# Fitting a nanobody to a helical surface of mixed polarity

Exposed hydrophobic side chains lie among acids and amides on this largely helical site of the Gemella UPF0122 protein HMPREF1983_00499. The chemical problem was to cover the nonpolar surface without leaving buried polar groups short of partners. Nothing was assayed: all structures and effects on binding were predicted by a model.

Target: MEIEKIIQITQLYDFYSELLSEKQKQYLNDYFFYDLSLTEISENYSISKQAVSNNIKRTVAELEQFEEKLNLIKLNNERLFLLNEIKKITDNRDILDYIYQLEKLEN

Starting nanobody: EVQLVESGGGLVQPGGSLTLSCAASGFTFSFYIMAWYRQAPGKKRELVAFISKRGRKRYMDSVKGRFTISRDNAKNSVYLQMNSLRAEDTAVYYCAATLSYPLEPSWGQGTLVTVSS

The two are predicted to dock like this:
């Protein structure tokens, strides 16, 4: 799997992992973040490599669908961009305080 | 006015080690995915490693086990520890910052790493 695709999956996981079951999180963590092979995962959970692979593929598709429907990553990026642009054009400390509060809500 | 300033490049023998550093300013560092890219002469720039906002790390296959990416949000800095260097690692290394993939990153100026006897 290309490293660029793994970046996308990492972002999706950071935003949407709480919508996944514990089993889905375990398989994704093991495969993408702990760098375990499908063989190692299949042995750890006593299921076939194909069953592990199918679960991971379906979970990634679910994460992609969450972003397609909800756009949380896209909207977060757009909001942060605009907040940064406003910071460039104002010295007003009340406005800057509100911007910093908005940034904390987004992260 | 995003600024990314790489340092730590140089000449090293095969099997040697280097630590690259990237100091960042002009943006809220903790909101960004940070990455190291490299470009060898006559080749396309390639992603070497990235580290997410929450500290999740991944590496290209050829550097796994030899390179380590890390970030220090208090110092607005990202690092690449390069061990067991090989001639094929010779390249200009670029620090990059993005809010989201595949958005175009902001780029540093690059630091040259040469691995040669």
């Amino acid at each position: 799997m290309e490293i660029e695709k793994i970046i996308q999956i990492t972002q999706l996981y950071d935003f949407y992992s709480e919508l996944l079951s514990e089993k889905q999180k375990q398989y994704l963590n093991d495969y993408f973040f702990y760098d375990l092979s499908l063989t190692e995962i299949s042995e750890n959970y006593s299921i076939s490599k194909q069953a592990v692979s199918n679960n991971i593929k379906r979970t990634v598709a679910e994460l992609e669908q969450f972003e397609e429907k909800l756009n949380l990553i896209k909207l977060n990026n757009e909001r942060l961009f605009l907040l940064n642009e406003i910071k460039k054009i104002t010295d007003n400390r009340d406005i800057l305080d509100y911007i910093y509060q908005l940034e904390k809500l987004e992260n | 006015e995003v600024q990314l300033v790489e340092s730590g490049g140089g000449l090293v023998q095969p099997g040697g080690s280097l630590t690259l550093s990237c100091a960042a300013s002009g943006f809220t560092f903790s909101f960004y995915i940070m990455a190291w890219y490299r470009q060898a002469p006559g080749k396309k720039r390639e992603l070497v490693a990235f580290i997410s906002k929450r500290g999740r790390k991944r590496y290209m296959d050829s550097v796994k086990g030899r390179f380590t990416i890390s970030r220090d949000n208090a110092k607005n800095s990202v690092y690449l520890q390069m061990n067991s260097l090989r001639a094929e690692d010779t390249a200009v290394y670029y620090c990059a910052a993005t809010l989201s993939y595949p958005l175009e990153p902001s780029w540093g100026q690059g630091t040259l790493v040469t691995v040669s006897s």

Numbering runs sequentially along each chain rather than by an antibody scheme. Each variant was made by mutating the working design, the best nanobody so far.

## 1. I33S/R58Y

I33S/R58Y made predicted binding little different. In CDR1, Ser33 gave up isoleucine's contact with target Gln11. In CDR2, Tyr58 still lay against target Ile6 but lacked arginine's salt bridge to Asp35 and hydrogen bond to the Phe32 backbone. The contacts did not explain why these losses cost so little. The starting design was retained.

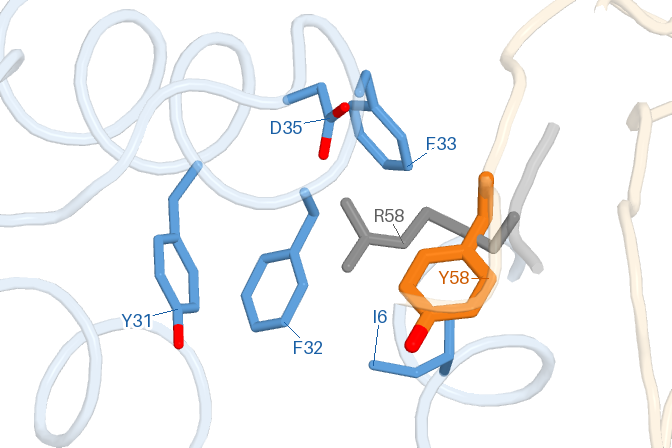
R58Y near target Ile6, Phe32 and Asp35, with the old side chain gray, the new one orange and target residues blue. Only one of the repeated predictions is pictured each time, with dashes for its possible hydrogen bonds; a bond that most other predictions lack is treated as absent in the text.

## 2. F31S/K53P

The predicted effect of F31S/K53P on binding was favorable. Ser31 surrendered most of phenylalanine's contact with target Leu80, Glu103 and Asn107, while binder Thr28 settled against Leu80. Pro53, like the lysine before it, only grazed the target, so any contribution may have come from stiffening CDR2. Both mutations were carried forward.

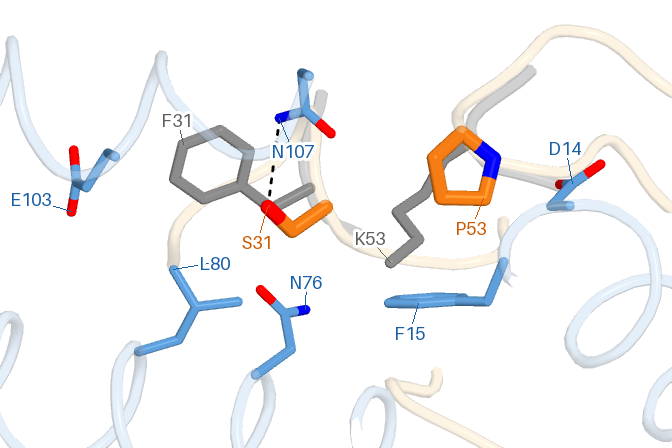
F31S/K53P near target Asp14, Leu80, Glu103 and Asn107.

## 3. R56I/T98V

R56I/T98V probably improved binding, according to the model. Arg56 had lain across target Thr10, Tyr13 and Phe33 and paired with Asp14; isoleucine kept only Phe33. In CDR3, Val98 reached target Ile7, whereas threonine had no lasting partner. Added nonpolar burial may have outweighed the lost salt bridge. Both mutations were kept.

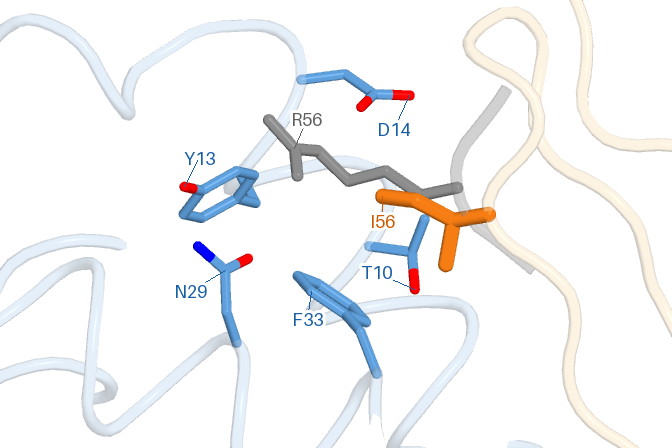
R56I beside target Thr10, Tyr13, Asp14 and Phe33.

## 4. I56V/L103H

With I56V/L103H, the modelled association seemed to deteriorate sharply. Val56 added contacts with target Thr10 and Tyr13, but His103 lost leucine's hold on target Glu4 and Ile7. More distant contacts with target Leu80, Asn84 and Lys88 also disappeared. Uncovering Ile7 was a plausible cost, though neither mutation was tested alone. Neither was kept.

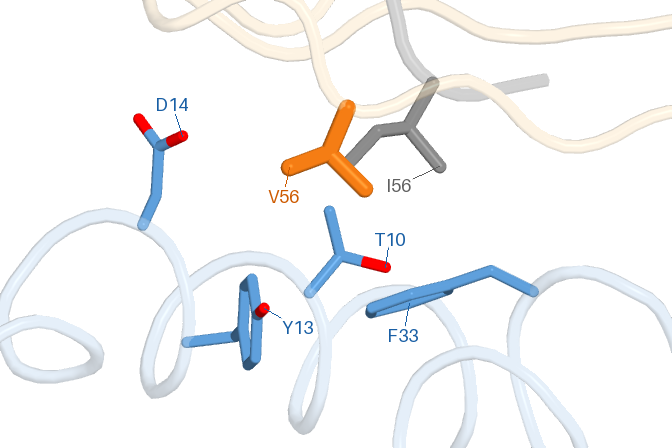
I56V beside target Thr10, Tyr13 and Phe33.

## 5. R58Y/P105Y

R58Y/P105Y made predicted binding stronger. Tyr58 again preserved contact with target Ile6 while shedding arginine's polar bonds. Tyr105 brushed target Ile7, where proline had made no stable contact, and framework Met60 met target Ile3. Since R58Y had also appeared in a neutral pair, its value may have depended on context. This became the working design.

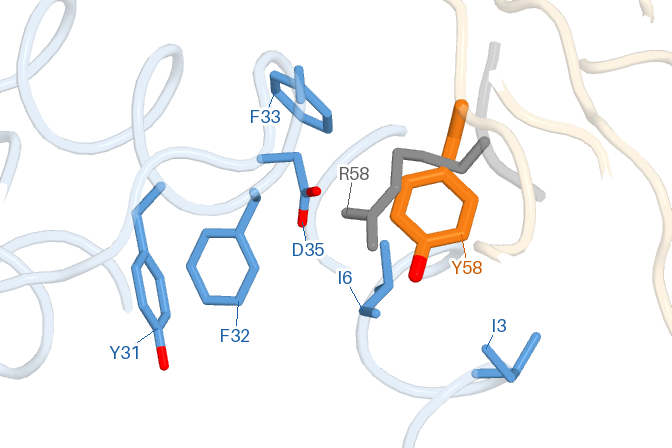
R58Y near target Ile3, Ile6, Phe32 and Asp35.

## 6. I33L/R54G/S100N

The computed effect of I33L/R54G/S100N on binding was favorable. Leu33 kept target Thr10 and exchanged Gln11 for Ile7, a more natural partner for a hydrocarbon. Gly54 retained a backbone hydrogen bond to target Asp14 without arginine's side-chain contacts. Asn100 bonded to target Asn77, replacing serine's backbone bond to Gln11. All three were carried forward, their separate contributions unresolved.

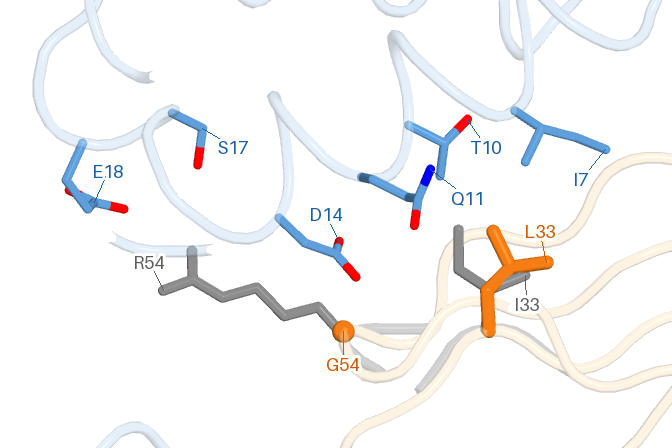
I33L/R54G near target Ile7, Thr10, Gln11 and Asp14.

## 7. F50L/S52D/N100D

F50L/S52D/N100D probably impaired binding severely, and the model could not place the nanobody reliably. Phe50 had covered target Ile6, Ile7 and Thr10, while Ser52 and Asn100 had hydrogen-bonded to target Asp14 and Asn77, respectively. Losing the ring and putting an acid beside Asp14 were plausible causes, but no trustworthy structure showed them. The variant was dropped.

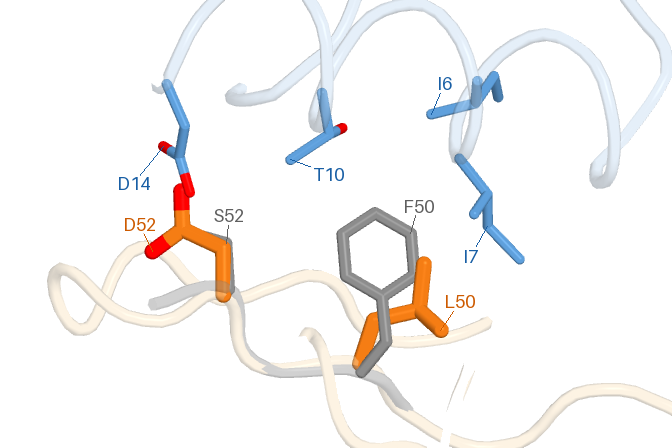
F50L/S52D laid onto the earlier design's pose, near target Ile6, Ile7, Thr10 and Asp14.

## 8. Y101W/L103H

With Y101W/L103H, the predicted association seemed to hold. Trp101 preserved tyrosine's contacts with target Gln8, Gln11, Leu12, Glu67 and Ile73 and added Lys74, suggesting room for another large aromatic. His103 lost target Ile7 but kept Glu4 and hydrogen-bonded to Gln8, so histidine was tolerable in this combination. The working design stayed unchanged.

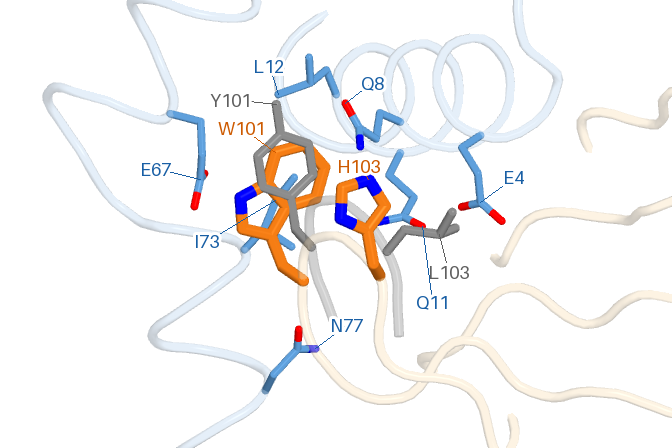
Y101W/L103H among target Glu4, Gln8, Gln11, Leu12, Glu67 and Ile73.

## 9. L33Q/Y101E

L33Q/Y101E made predicted binding much weaker. Gln33 traded packing against target Ile7 for a hydrogen bond to its backbone. Glu101 abandoned the ring's broad contacts, touching target Lys74 and bringing negative charge close to Glu67. Lost burial and repulsion could both have contributed, and the pair was discarded.

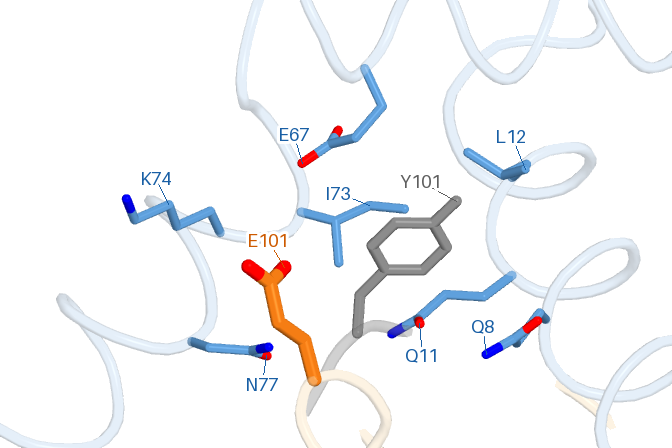
Y101E near target Leu12, Glu67, Ile73 and Lys74.

## 10. G26L/Y101M/L103N

The modelled effect of G26L/Y101M/L103N on binding was unfavorable. Leu26 found no partner, where glycine had skimmed target Asn84. Met101 kept target Leu12, Glu67 and Ile73 but lost Gln8 and Gln11. Asn103 hydrogen-bonded to target Glu4 and left Ile7. New polar bonds apparently did not repay the lost packing, and nothing was adopted.

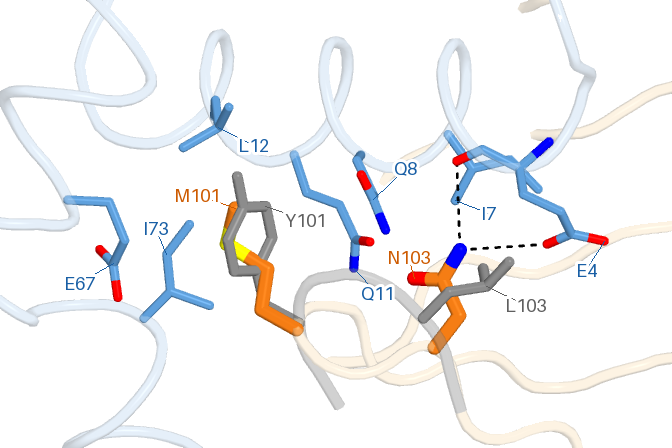
Y101M/L103N near target Glu4, Ile7, Leu12, Glu67 and Ile73.

## 11. G26E/F50M

G26E/F50M probably impaired binding greatly, by the model's estimate. Yet Glu26 still only skimmed target Asn84, and Met50 reached the same target residues as phenylalanine, so these contacts explained little. Binder Leu33 and Met60 did lose target Ile7 and Ile3, respectively; perhaps the rigid ring had supported neighboring packing. Neither mutation was kept.

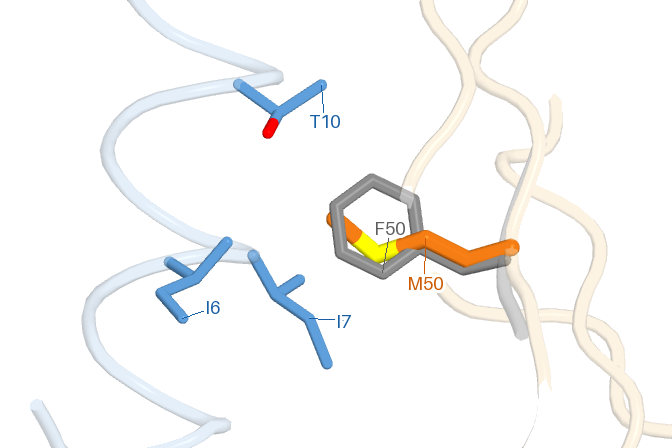
F50M against target Ile6, Ile7 and Thr10.

## 12. G26D/G54E/V98A

With G26D/G54E/V98A, the computed association seemed to deteriorate badly. Asp26 had no lasting partner, and Ala98 no longer reached target Ile7. Glu54 kept the backbone bond but rested an acidic side chain against target Asp14, possibly adding repulsion to the packing loss. The working design stood.

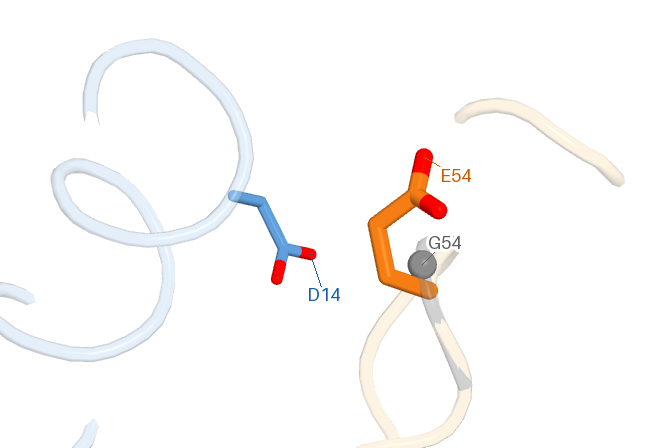
G54E beside target Asp14.

## 13. T28N/G54K/Y101R

T28N/G54K/Y101R made predicted binding weaker. Asn28 preserved threonine's packing but not its hydrogen bonds to target Asn84 and Glu103. Lys54 added contact with target Asp14, while Arg101 retained only target Glu67 and Ile73. Placing positive charges near acids apparently could not offset the losses, and the variant was set aside.

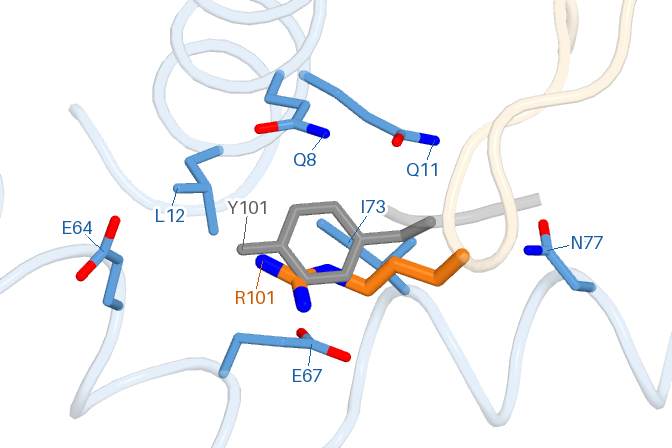
Y101R near target Gln8, Gln11, Leu12, Glu67 and Ile73.

## 14. P53A/I56R

The predicted effect of P53A/I56R on binding was essentially null. Ala53, which has the backbone NH that proline lacks, formed a main-chain hydrogen bond to target Asp14. Arg56 regained its salt bridge there and kept target Tyr13 and Phe33 but lost Thr10. The cost of stripping water from these polar groups may have cancelled the gains. Neither was carried forward.

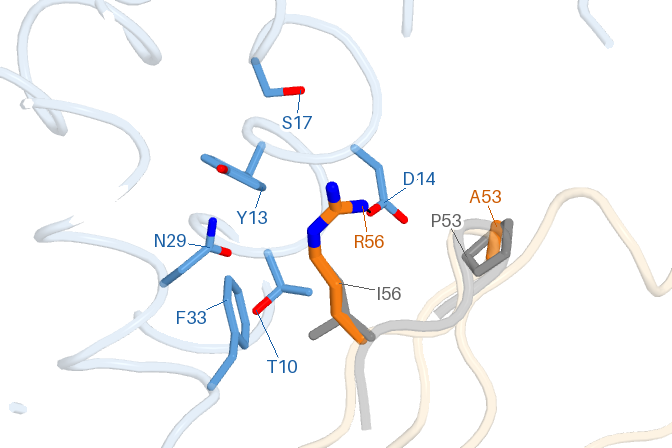
P53A/I56R near target Thr10, Tyr13, Asp14 and Phe33.

## 15. V98A/Y101H

V98A/Y101H probably impaired binding, the model indicated. Ala98 again lost target Ile7, and His101 touched target Lys74 in place of all tyrosine's partners. Both smaller side chains seemed to leave nonpolar surface uncovered. The working design was retained.

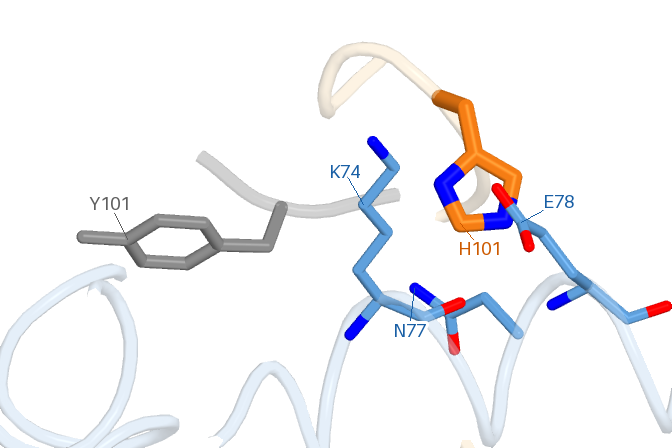
Y101H near target Lys74, Asn77 and Glu78, with the old binder laid onto the new pose.

## 16. I56M/V98D

With I56M/V98D, the modelled association seemed to deteriorate. Met56 kept target Tyr13 and Phe33 but lost Thr10. Asp98 exchanged packing against target Ile7 for a hydrogen bond to Gln11, perhaps too little return for bringing a charge near a hydrophobic patch. Both were dropped.

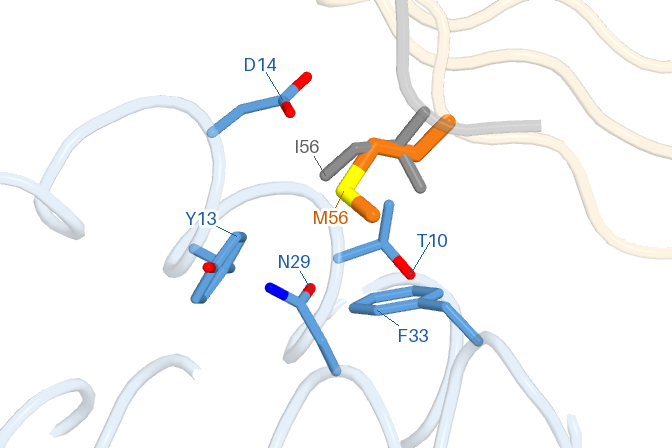
I56M beside target Thr10, Tyr13 and Phe33.

## 17. L33W/Y101H

L33W/Y101H made predicted binding far weaker, and no dependable arrangement of the complex emerged. Tryptophan may have crowded the space where Leu33 met target Ile7 and Thr10, while histidine may again have failed to replace Tyr101's broad packing. The pair was discarded.

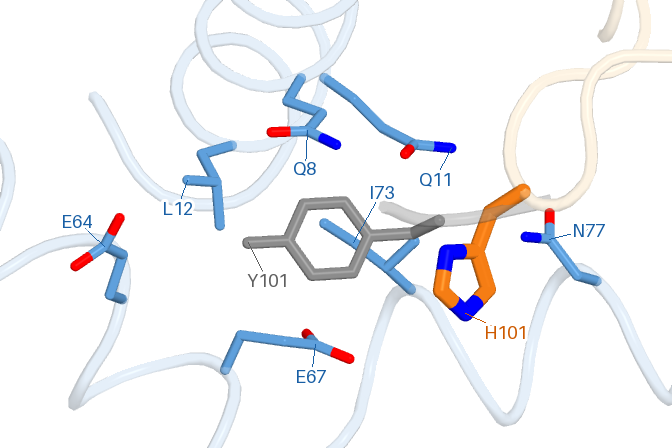
Y101H with target Gln8, Gln11, Leu12, Glu67 and Ile73.

## 18. S30Q/G54K/L99S

The computed effect of S30Q/G54K/L99S on binding was about neutral. Binder positions 30 and 99 made only glancing contact before and after, and Lys54 again added contacts with target Asp14. Its tolerance here suggested that T28N or Y101R mattered more in variant 13. The working design stayed unchanged.

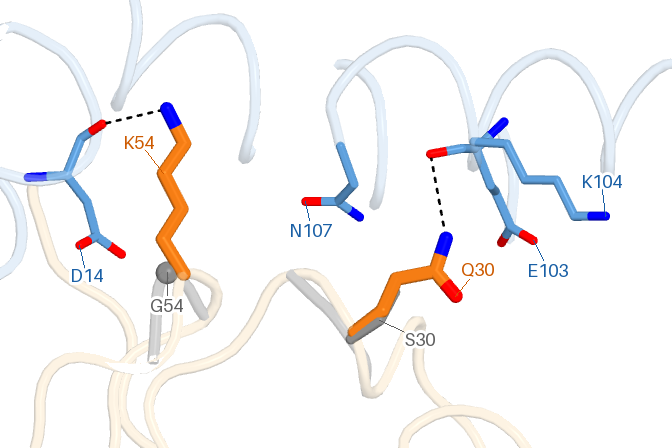
S30Q/G54K near target Asp14, Glu103, Lys104 and Asn107.

## What this target wants from a binder

The best design was variant 6, carrying F31S/I33L/K53P/R54G/R56I/R58Y/T98V/S100N/P105Y. It was predicted to bind far better than the starting nanobody, with a confidently modelled interface.

Final nanobody: EVQLVESGGGLVQPGGSLTLSCAASGFTFSSYLMAWYRQAPGKKRELVAFISPGGIKYYMDSVKGRFTISRDNAKNSVYLQMNSLRAEDTAVYYCAAVLNYPLEYSWGQGTLVTVSS

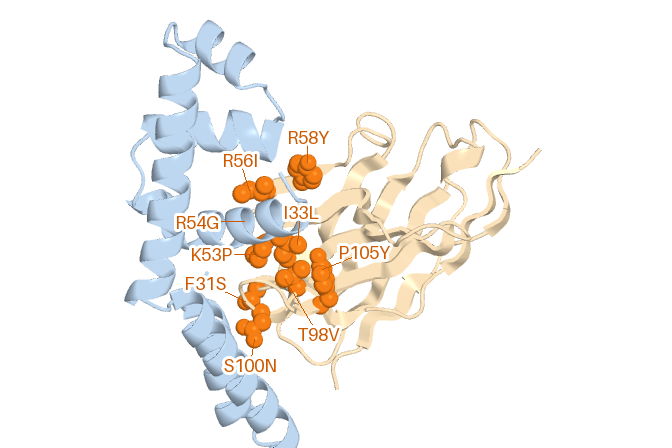
The final complex, with the target pale blue, the binder pale orange and side chains that differ from the start as orange spheres.

Because mutations always came in groups, the preferences at individual positions remained inferences. The predictions favored hydrophobic cover for target Ile3, Ile6, Ile7 and Thr10, supplied by binder Leu33, Leu47, Phe50, Tyr58, Met60, Val98 and Leu103. They also favored a large aromatic at binder position 101, tyrosine or possibly tryptophan, spanning target Gln8, Gln11, Leu12, Glu67 and Ile73. At binder position 56, isoleucine or, in one combination, arginine served against target Tyr13 and Phe33.

Around this core, the favored design used compact hydrogen-bonding residues: Thr28 for target Asn84 and Glu103, Ser52 and the Gly54 backbone for target Asp14, and Asn100 for target Asn77. Framework Glu1 and Lys64 paired with target Lys88 and Asp35.

The predictions disfavored variants that put acids beside target Asp14 or Glu67, replaced binder Phe50, shrank or charged Val98, made Leu33 polar or bulky, or removed the large ring at 101. Extra hydrogen bonds seldom rescued a variant that had given up this core packing.